The target was a bacterial plasmid stabilization protein.

Target sequence: MSSTWQAWSVIWLPQAAKDMRRLDQKTRERVFDAVGRYAQTGVGDVKMLVGGSNEWRLRVGDWRVRFTVELDPRGMHVLHVLARGKAYER

Starting nanobody, numbered sequentially along its chain: QVQLVESGGGLVQAGGSLRLSCTASGRISEQYAMAWFRQAPGKERDRVSAIVEIFDFTWYHDSVKGRFTISRDNAKNTVYLQMNSLKPEDTAVYYCAAFYAFPGYRGVEPAYWGQGTQVTVSS

Modelled complex:
């Protein structure tokens, strides 16, 4: 371990907020916790999505949190919270 | 810089009600998670309730569900905690906090804390 993770502010964009409102309480808490933990500590199952969009995915059980990152000001912009689709899991 | 100031604490008999207010000195984005914590004498600070306005999320510790209600008035930069059916066990200093991310779980610290307001529930 050589360096401390630099924390991100989290910005929930309108569609992501709508996605979160549709979840049951336990799932919403789980997703919210996972996003916050990743933003503050770097712990999480994250990868960049292909296609040149500068878009990332955080996996939370059967859910995928899609986000972009900005550096000025520093922030994670959460775009979507999606259930696992067959196109993504195959 | 934002300062959070709690008010509305006091002495109340068991079964009574209080409403706590947490007013910010400047604008607090709807992106913030706002939370109430409490610290009883000799105990660690513990999470009571949280609200994330942008997606209508409220959370309550099991010990207060059905008795406490958190709400937010963005026009007034204020978060409220309505406390009903108060018990001696609710006696504590109550703190307001603001988080850029998820409130109060392991490894996440608030961006701002208030100074606290004392709530004392007599039997």
């Amino acid at each position: 371990m050589s360096s401390t993770w630099q924390a991100w502010s989290v910005i929930w964009l309108p569609q992501a907020a709508k996605d979160m409102r549709r979840l049951d309480q336990k799932t919403r808490e789980r997703v919210f916790d996972a996003v916050g933990r990743y933003a503050q500590t770097g712990v999480g199952d994250v990868k960049m999505l292909v296609g040149g969009s500068n878009e990332w995915r955080l996996r939370v059980g059967d859910w995928r949190v899609r986000f972009t990152v900005e550096l000025d000001p520093r922030g994670m912009h959460v775009l979507h919270v999606l259930a696992r689709g067959k196109a993504y899991e195959r | 810089q934002v300062q959070l100031v709690e008010s509305g604490g006091g002495l109340v008999q068991a079964g009574g009600s209080l409403r706590l207010s947490c007013t910010a000195s400047g604008r607090i984005s709807e992106q913030y998670a706002m939370a109430w914590f409490r610290q009883a004498p000799g105990k660690e600070r513990d999470r009571v309730s949280a609200i994330v306005e942008i997606f209508d999320f409220t959370w309550y510790h099991d010990s207060v569900k059905g008795r406490f209600t958190i709400s937010r008035d963005n026009a007034k930069n204020t978060v409220y905690l309505q406390m009903n059916s108060l018990k001696p066990e609710d006696t504590a200093v109550y703190y307001c906090a603001a988080f850029y991310a998820f409130p109060g779980y392991r490894g996440v610290e608030p961006a701002y804390w208030g100074q606290g307001t004392q709530v004392t529930v007599s039997s």

Nothing was measured experimentally; all structures and effects on binding were computed predictions.

## Trial 1: Q31Y and F102L

Given Q31Y and F102L, the variant was expected to bind less well than its parent, the starting design. Binder Gln31, in CDR1, had packed on target Ile11 and Trp12 and hydrogen-bonded to the Trp12 backbone, while Phe102, in CDR3, only grazed the target. The variant could not be placed reliably, but losing the glutamine's hydrogen bond was a plausible cost.

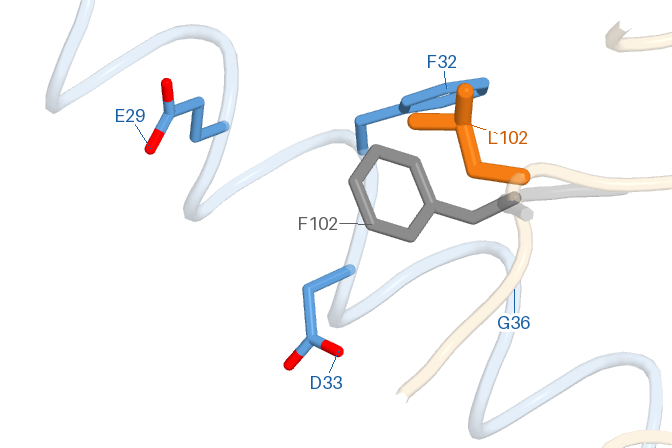
F102L, with the variant overlaid on the parent's pose, showing the old side chain in gray, the new in orange and target Glu29, Phe32, Asp33 and Gly36 in blue. In every panel, a dashed line is a polar contact in that particular model; the description keeps to bonds found in a majority of the models.

## Trial 2: I54P and Y100D

The predicted effect of I54P and Y100D on binding was detrimental. In CDR2, Ile54 had rested on target Ala17 and made a backbone hydrogen bond to target Arg21; binder Tyr100 made little contact. The new contacts were uncertain, though proline may have distorted the bonded backbone.

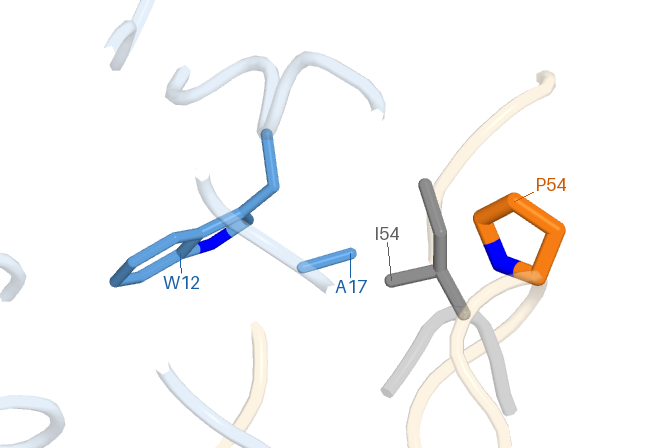
I54P beside target Trp12 and Ala17.

## Trial 3: A33V and F55Y

The binder mutations A33V and F55Y were predicted to weaken binding greatly. Both original residues had touched target Phe32, and Phe55 also reached target Trp12, Ala17, Met20 and Arg28. No dependable pose emerged; added bulk or a hydroxyl may have suited this largely hydrophobic patch poorly.

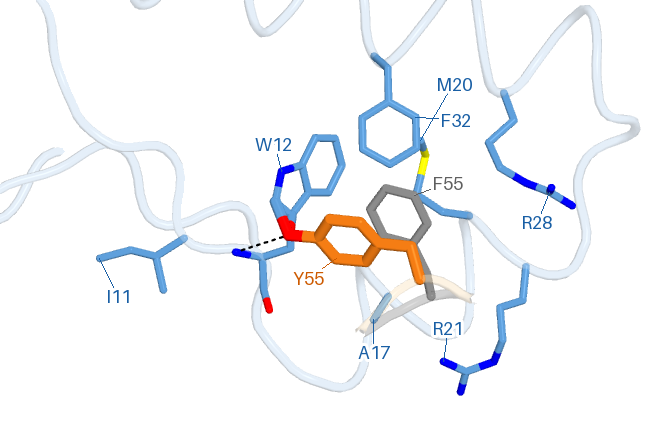
F55Y among target Trp12, Ala17, Met20 and Phe32.

## Trial 4: I54K and Y105F

Modeling suggested that I54K with Y105F loosened binding sharply. The variant's placement was unresolved, but lysine at binder position 54 would bring positive charge near target Arg21. In CDR3, Tyr105 had lain against target Asp33, and phenylalanine lacked a hydroxyl to offer that carboxylate. Either mutation could have been responsible.

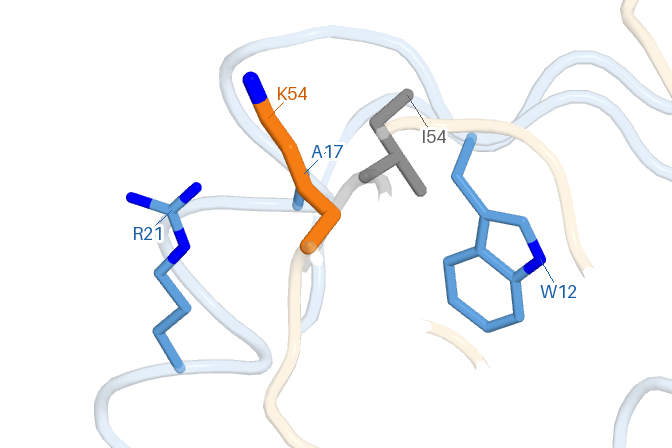
I54K near target Trp12, Ala17 and Arg21.

## Trial 5: F57Q and P103G

Once F57Q and P103G were introduced, predicted binding was about the same, and the parent was kept. In CDR2, Phe57 had spanned target Gln25, Arg28 and Glu29; glutamine packed only on Arg28 but also hydrogen-bonded to it, perhaps in compensation. Binder Gly103 brushed target Asp33, whereas the proline had lacked a steady contact.

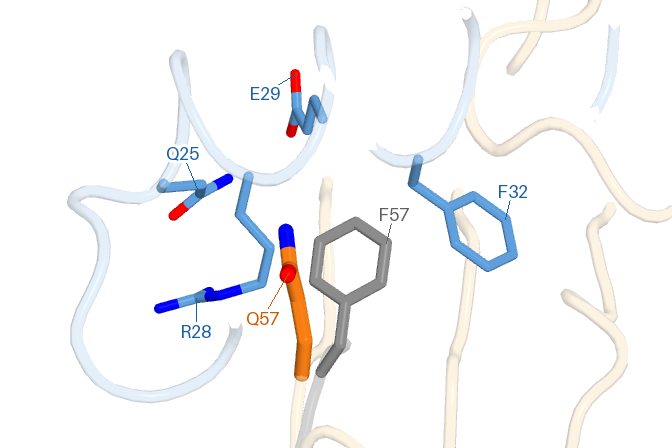
F57Q against target Gln25, Arg28, Glu29 and Phe32.

## Trial 6: F57K and V108Y

With F57K and V108Y, the variant was expected to fall far short of the parent in binding. Its contacts could not be established. Lysine replaced a ring that had packed on target Arg28 and may have been repelled, while tyrosine added bulk where binder Val108 had just reached target Gln40.

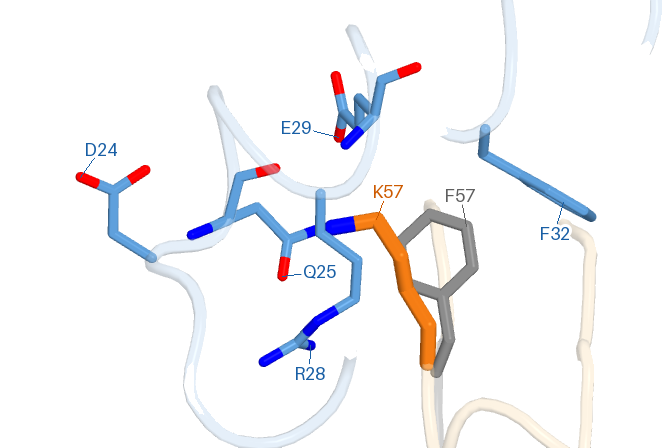
F57K, overlaid on the parent's pose, near target Gln25, Arg28 and Glu29.

## Trial 7: F55G and F102L

The computed effect of F55G and F102L on binding was strongly detrimental. The model settled on no clear complex. Glycine removed the side chain that had covered target Trp12, Met20 and Phe32, which seemed a likelier cause than altering the light contacts of binder Phe102.

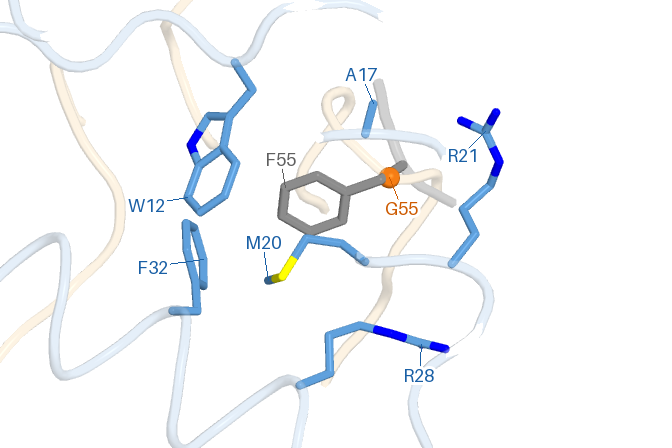
F55G, overlaid on the parent's pose, with target Trp12, Met20 and Phe32.

## Trial 8: V52F and F55P

The CDR2 mutations V52F and F55P were predicted to weaken binding. Binder Val52 and Phe55 had both leaned on target Phe32. Without a trustworthy pose, crowding by the new ring and poor coverage of the patch by proline remained conjectures.

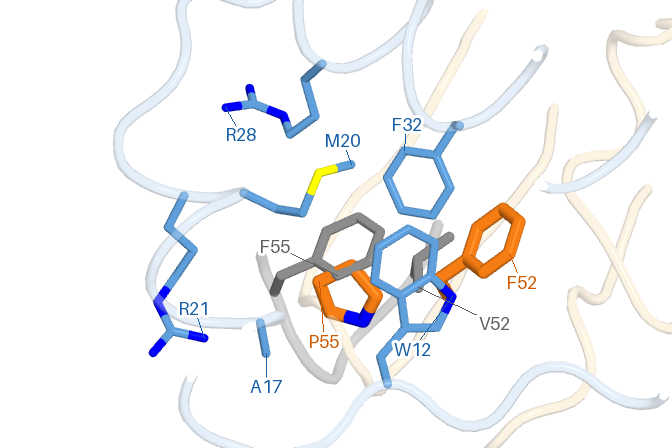
V52F and F55P near target Trp12, Met20 and Phe32.

## Trial 9: F55W and D56P

The model indicated that F55W with D56P loosened binding. It left the new geometry unclear. Tryptophan may have been too large for the hydrophobic patch, while proline constrained CDR2 and removed Asp56, an acidic residue that had lain against target Arg21.

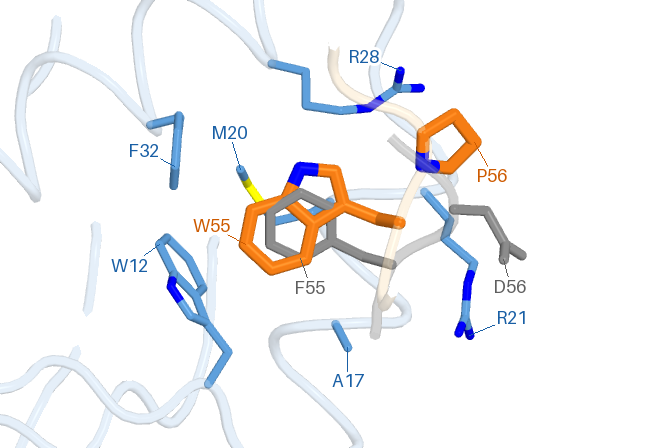
F55W and D56P with target Trp12, Arg21, Arg28 and Phe32.

## Trial 10: A101V and G107N

Once A101V and G107N were introduced, the nanobody became a weaker predicted binder. In CDR3, Ala101 had sat against target Gly36, and Gly107 had skimmed target Thr41. Larger side chains may have hindered close approach to this helix, although no reliable structure showed it.

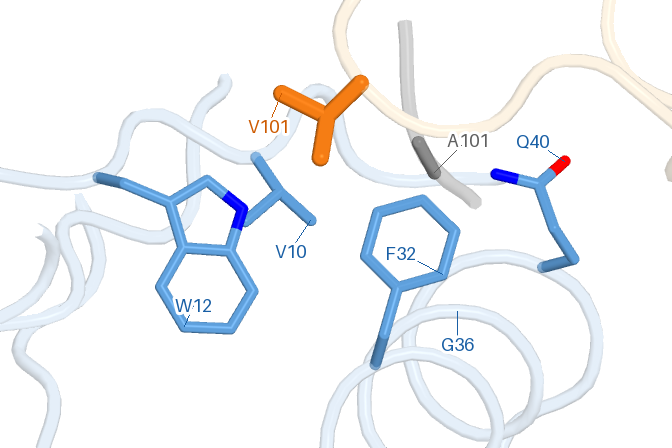
A101V near target Val10, Phe32 and Gly36.

## Trial 11: D56N and T58I

Given D56N and T58I, the variant was expected to trail the parent in binding. Binder Thr58 had scarcely met target Gln25, whereas Asp56 packed on target Arg21. The new pose was uncertain, but asparagine, similar in shape and uncharged, may have forfeited an electrostatic attraction.

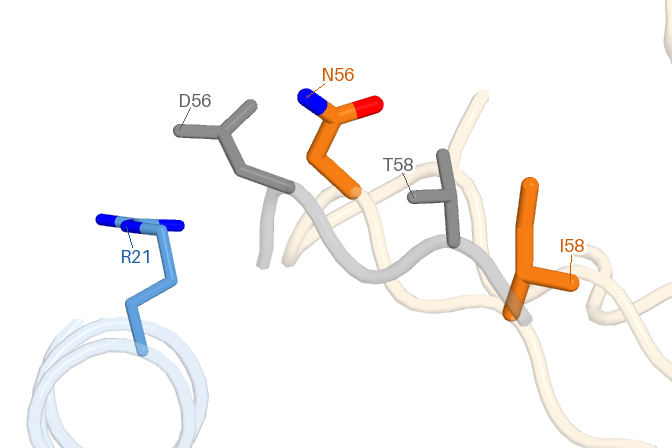
D56N and T58I with target Arg21.

## Trial 12: Q31N and F57Y

The modeled effect of Q31N and F57Y on binding was unfavorable. Neither new side chain could be located with confidence. The shorter asparagine may have failed to reach the target Trp12 backbone, while tyrosine added a hydroxyl to the ring that had faced target Gln25, Arg28 and Glu29.

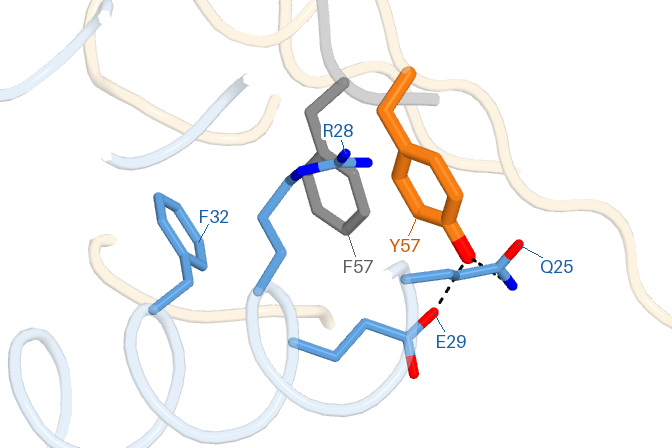
F57Y beside target Gln25, Arg28 and Glu29.

## Trial 13: F55I and F99G

The binder mutations F55I and F99G were predicted to strengthen binding greatly, and the variant became the parent. Ile55 kept the packing on target Trp12, Ala17, Met20 and Phe32 but no longer touched target Arg28, which gained a backbone hydrogen bond with binder Asp56. A compact hydrophobic side chain may have filled the patch while leaving room for that bond.

Position 99 had no steady target contact before or after, yet glycine may have let CDR3 rearrange: binder Tyr100 gained packing on target Ile11, and Tyr105 lost its packing on target Asp33. Neither mutation could be credited alone.

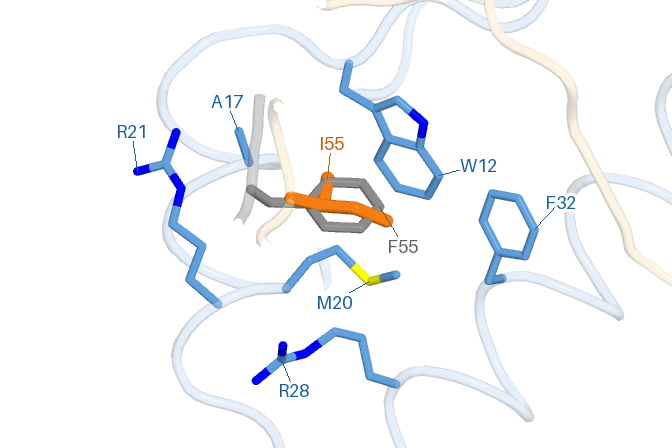
F55I among target Trp12, Ala17, Met20, Arg28 and Phe32.

## Trial 14: D56I and Y100R

The modeled complex suggested that D56I with Y100R loosened binding relative to the new parent. Binder Ile56 retained the packing on target Arg21 and the backbone bond to target Arg28. Binder Tyr100 had packed on target Ser9 and Ile11, whereas arginine only grazed Ser9. Both mutations made the binder more positive, a possible liability at an arginine-rich site.

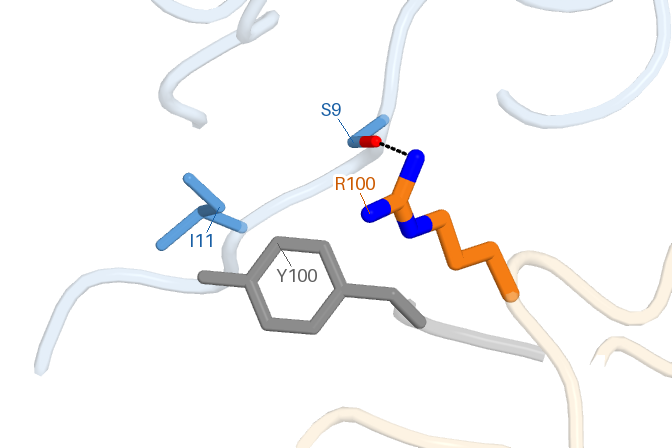
Y100R beside target Ser9 and Ile11.

## Trial 15: V52A and I55E

With V52A and I55E in place, the nanobody became a much weaker predicted binder. No convincing pose was found. Glutamate would put a charge where binder Ile55 had met the hydrophobic patch, probably at a high desolvation cost, and alanine would reduce the packing of binder position 52 on target Phe32.

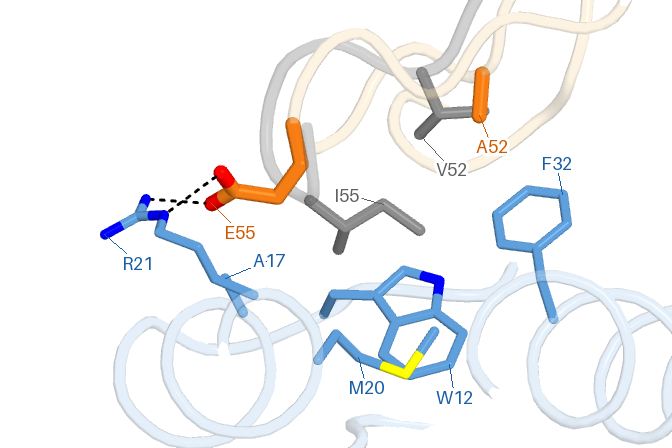
V52A and I55E near target Trp12, Met20 and Phe32.

## Trial 16: Y100P and R106L

Given Y100P and R106L, the variant was expected to far surpass the parent in binding, and both mutations were carried forward. Binder Arg106 had lacked a steady contact, but leucine packed on target Gly36, Arg37 and Gln40. Pro100 gave up the tyrosine's contacts with target Ser9 and Ile11.

The pose shifted, bringing binder Ala101 onto target Phe32 and binder Phe102 onto target Val10 and Gly36, while binder Phe57 left target Gln25. Leucine may have supplied nonpolar surface without repelling Arg37, and proline may have shaped the loop, but their contributions were not separated.

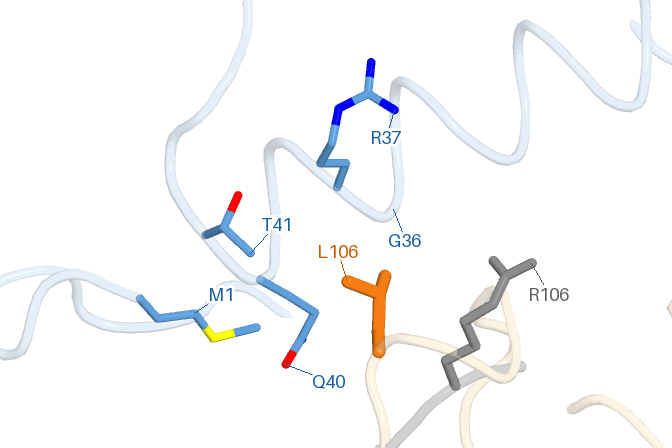
R106L, with the old binder overlaid on the new pose, near target Gly36, Arg37 and Gln40.

## Trial 17: D56K and Y105F

The predicted effect of D56K and Y105F on binding was severely detrimental. In this parent, Tyr105 packed on and hydrogen-bonded to target Asp33; phenylalanine held no stable contact. Binder Lys56 kept the aspartate's contacts but reversed the charge beside target Arg21 and Arg28. Binder Phe57, Phe102 and Pro103 also lost packing on target Arg28, Ala39 and Phe32, respectively. The missing hydroxyl and charge repulsion were both plausible causes.

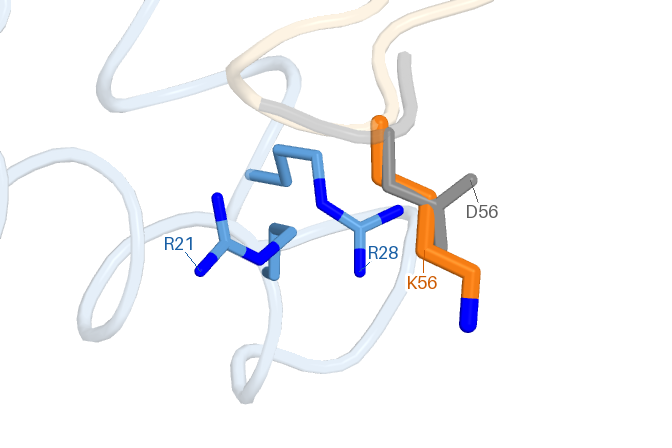
D56K beside target Arg21 and Arg28.

## Trial 18: F57Y and F102L

The binder mutations F57Y and F102L were predicted to leave binding about as it was, and neither was adopted. Tyr57 kept target Glu29 and Phe32 but lost Arg28; Leu102 kept target Gly36 and Gln40 but lost Val10 and Ala39. Binder Ile54 also left target Ala17. New packing and a salt bridge between binder Asp56 and target Arg28 may have offset these losses.

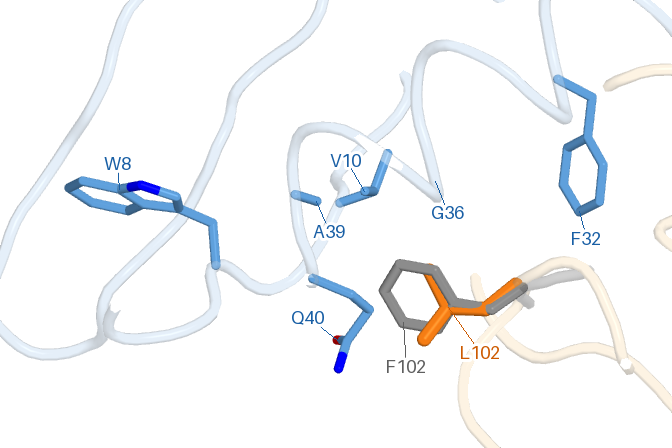
F102L among target Val10, Gly36, Ala39 and Gln40.

## Trial 19: L106F and V108I

The modeled complex suggested that L106F with V108I loosened binding greatly. Where binder Leu106 had packed on the helix, phenylalanine only brushed target Arg37, Gln40 and Thr41, while Ile108 preserved the valine's contact with Gln40. Binder Tyr105 lost both its packing and its hydrogen bond to target Asp33, so the larger side chains may have displaced CDR3.

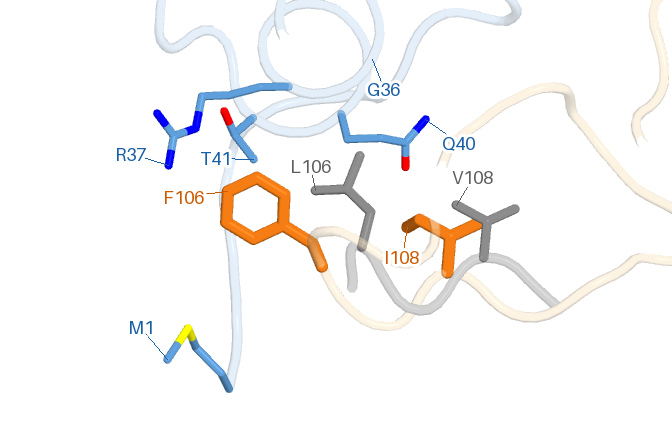
L106F and V108I near target Arg37, Gln40 and Thr41.

## What the predictions favored

The best design came from trial 16, carried F55I, F99G, Y100P and R106L, and was predicted to bind far better than the starting nanobody, with a confidently modeled interface.

Final sequence: QVQLVESGGGLVQAGGSLRLSCTASGRISEQYAMAWFRQAPGKERDRVSAIVEIIDFTWYHDSVKGRFTISRDNAKNTVYLQMNSLKPEDTAVYYCAAGPAFPGYLGVEPAYWGQGTQVTVSS

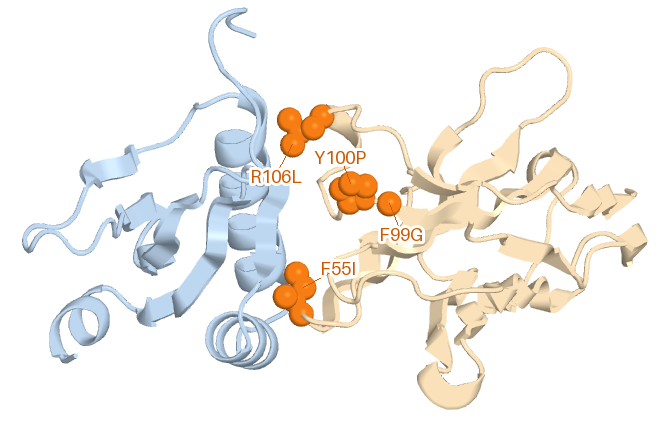
The final complex, with the target in pale blue, the binder in pale orange and the mutated side chains as orange spheres.

Because all mutations came in pairs, preferences at single positions remained inferences. In CDR2, the predictions favored a compact hydrophobic residue, Ile55, on target Trp12, Ala17, Met20 and Phe32, supported by binder Val52 and Ile54. They also favored acidic Asp56 beside target Arg21 and Arg28. Binder position 57 was more permissive, accepting glutamine or tyrosine in some pairings. In CDR1, Gln31 offered an amide long enough to reach the target Trp12 backbone.

In CDR3, the favored arrangement placed aliphatic Leu106 on target Gly36, Arg37 and Gln40 and hydrogen-bonded Tyr105 to target Asp33, with binder Ala101, Phe102, Pro103 and Val108 completing the packing. The predictions argued against charge, glycine, proline or larger aromatics at binder position 55, positive charge near the target's arginines, loss of the Asp56 carboxylate or Tyr105 hydroxyl, and extra bulk at positions 106 and 108.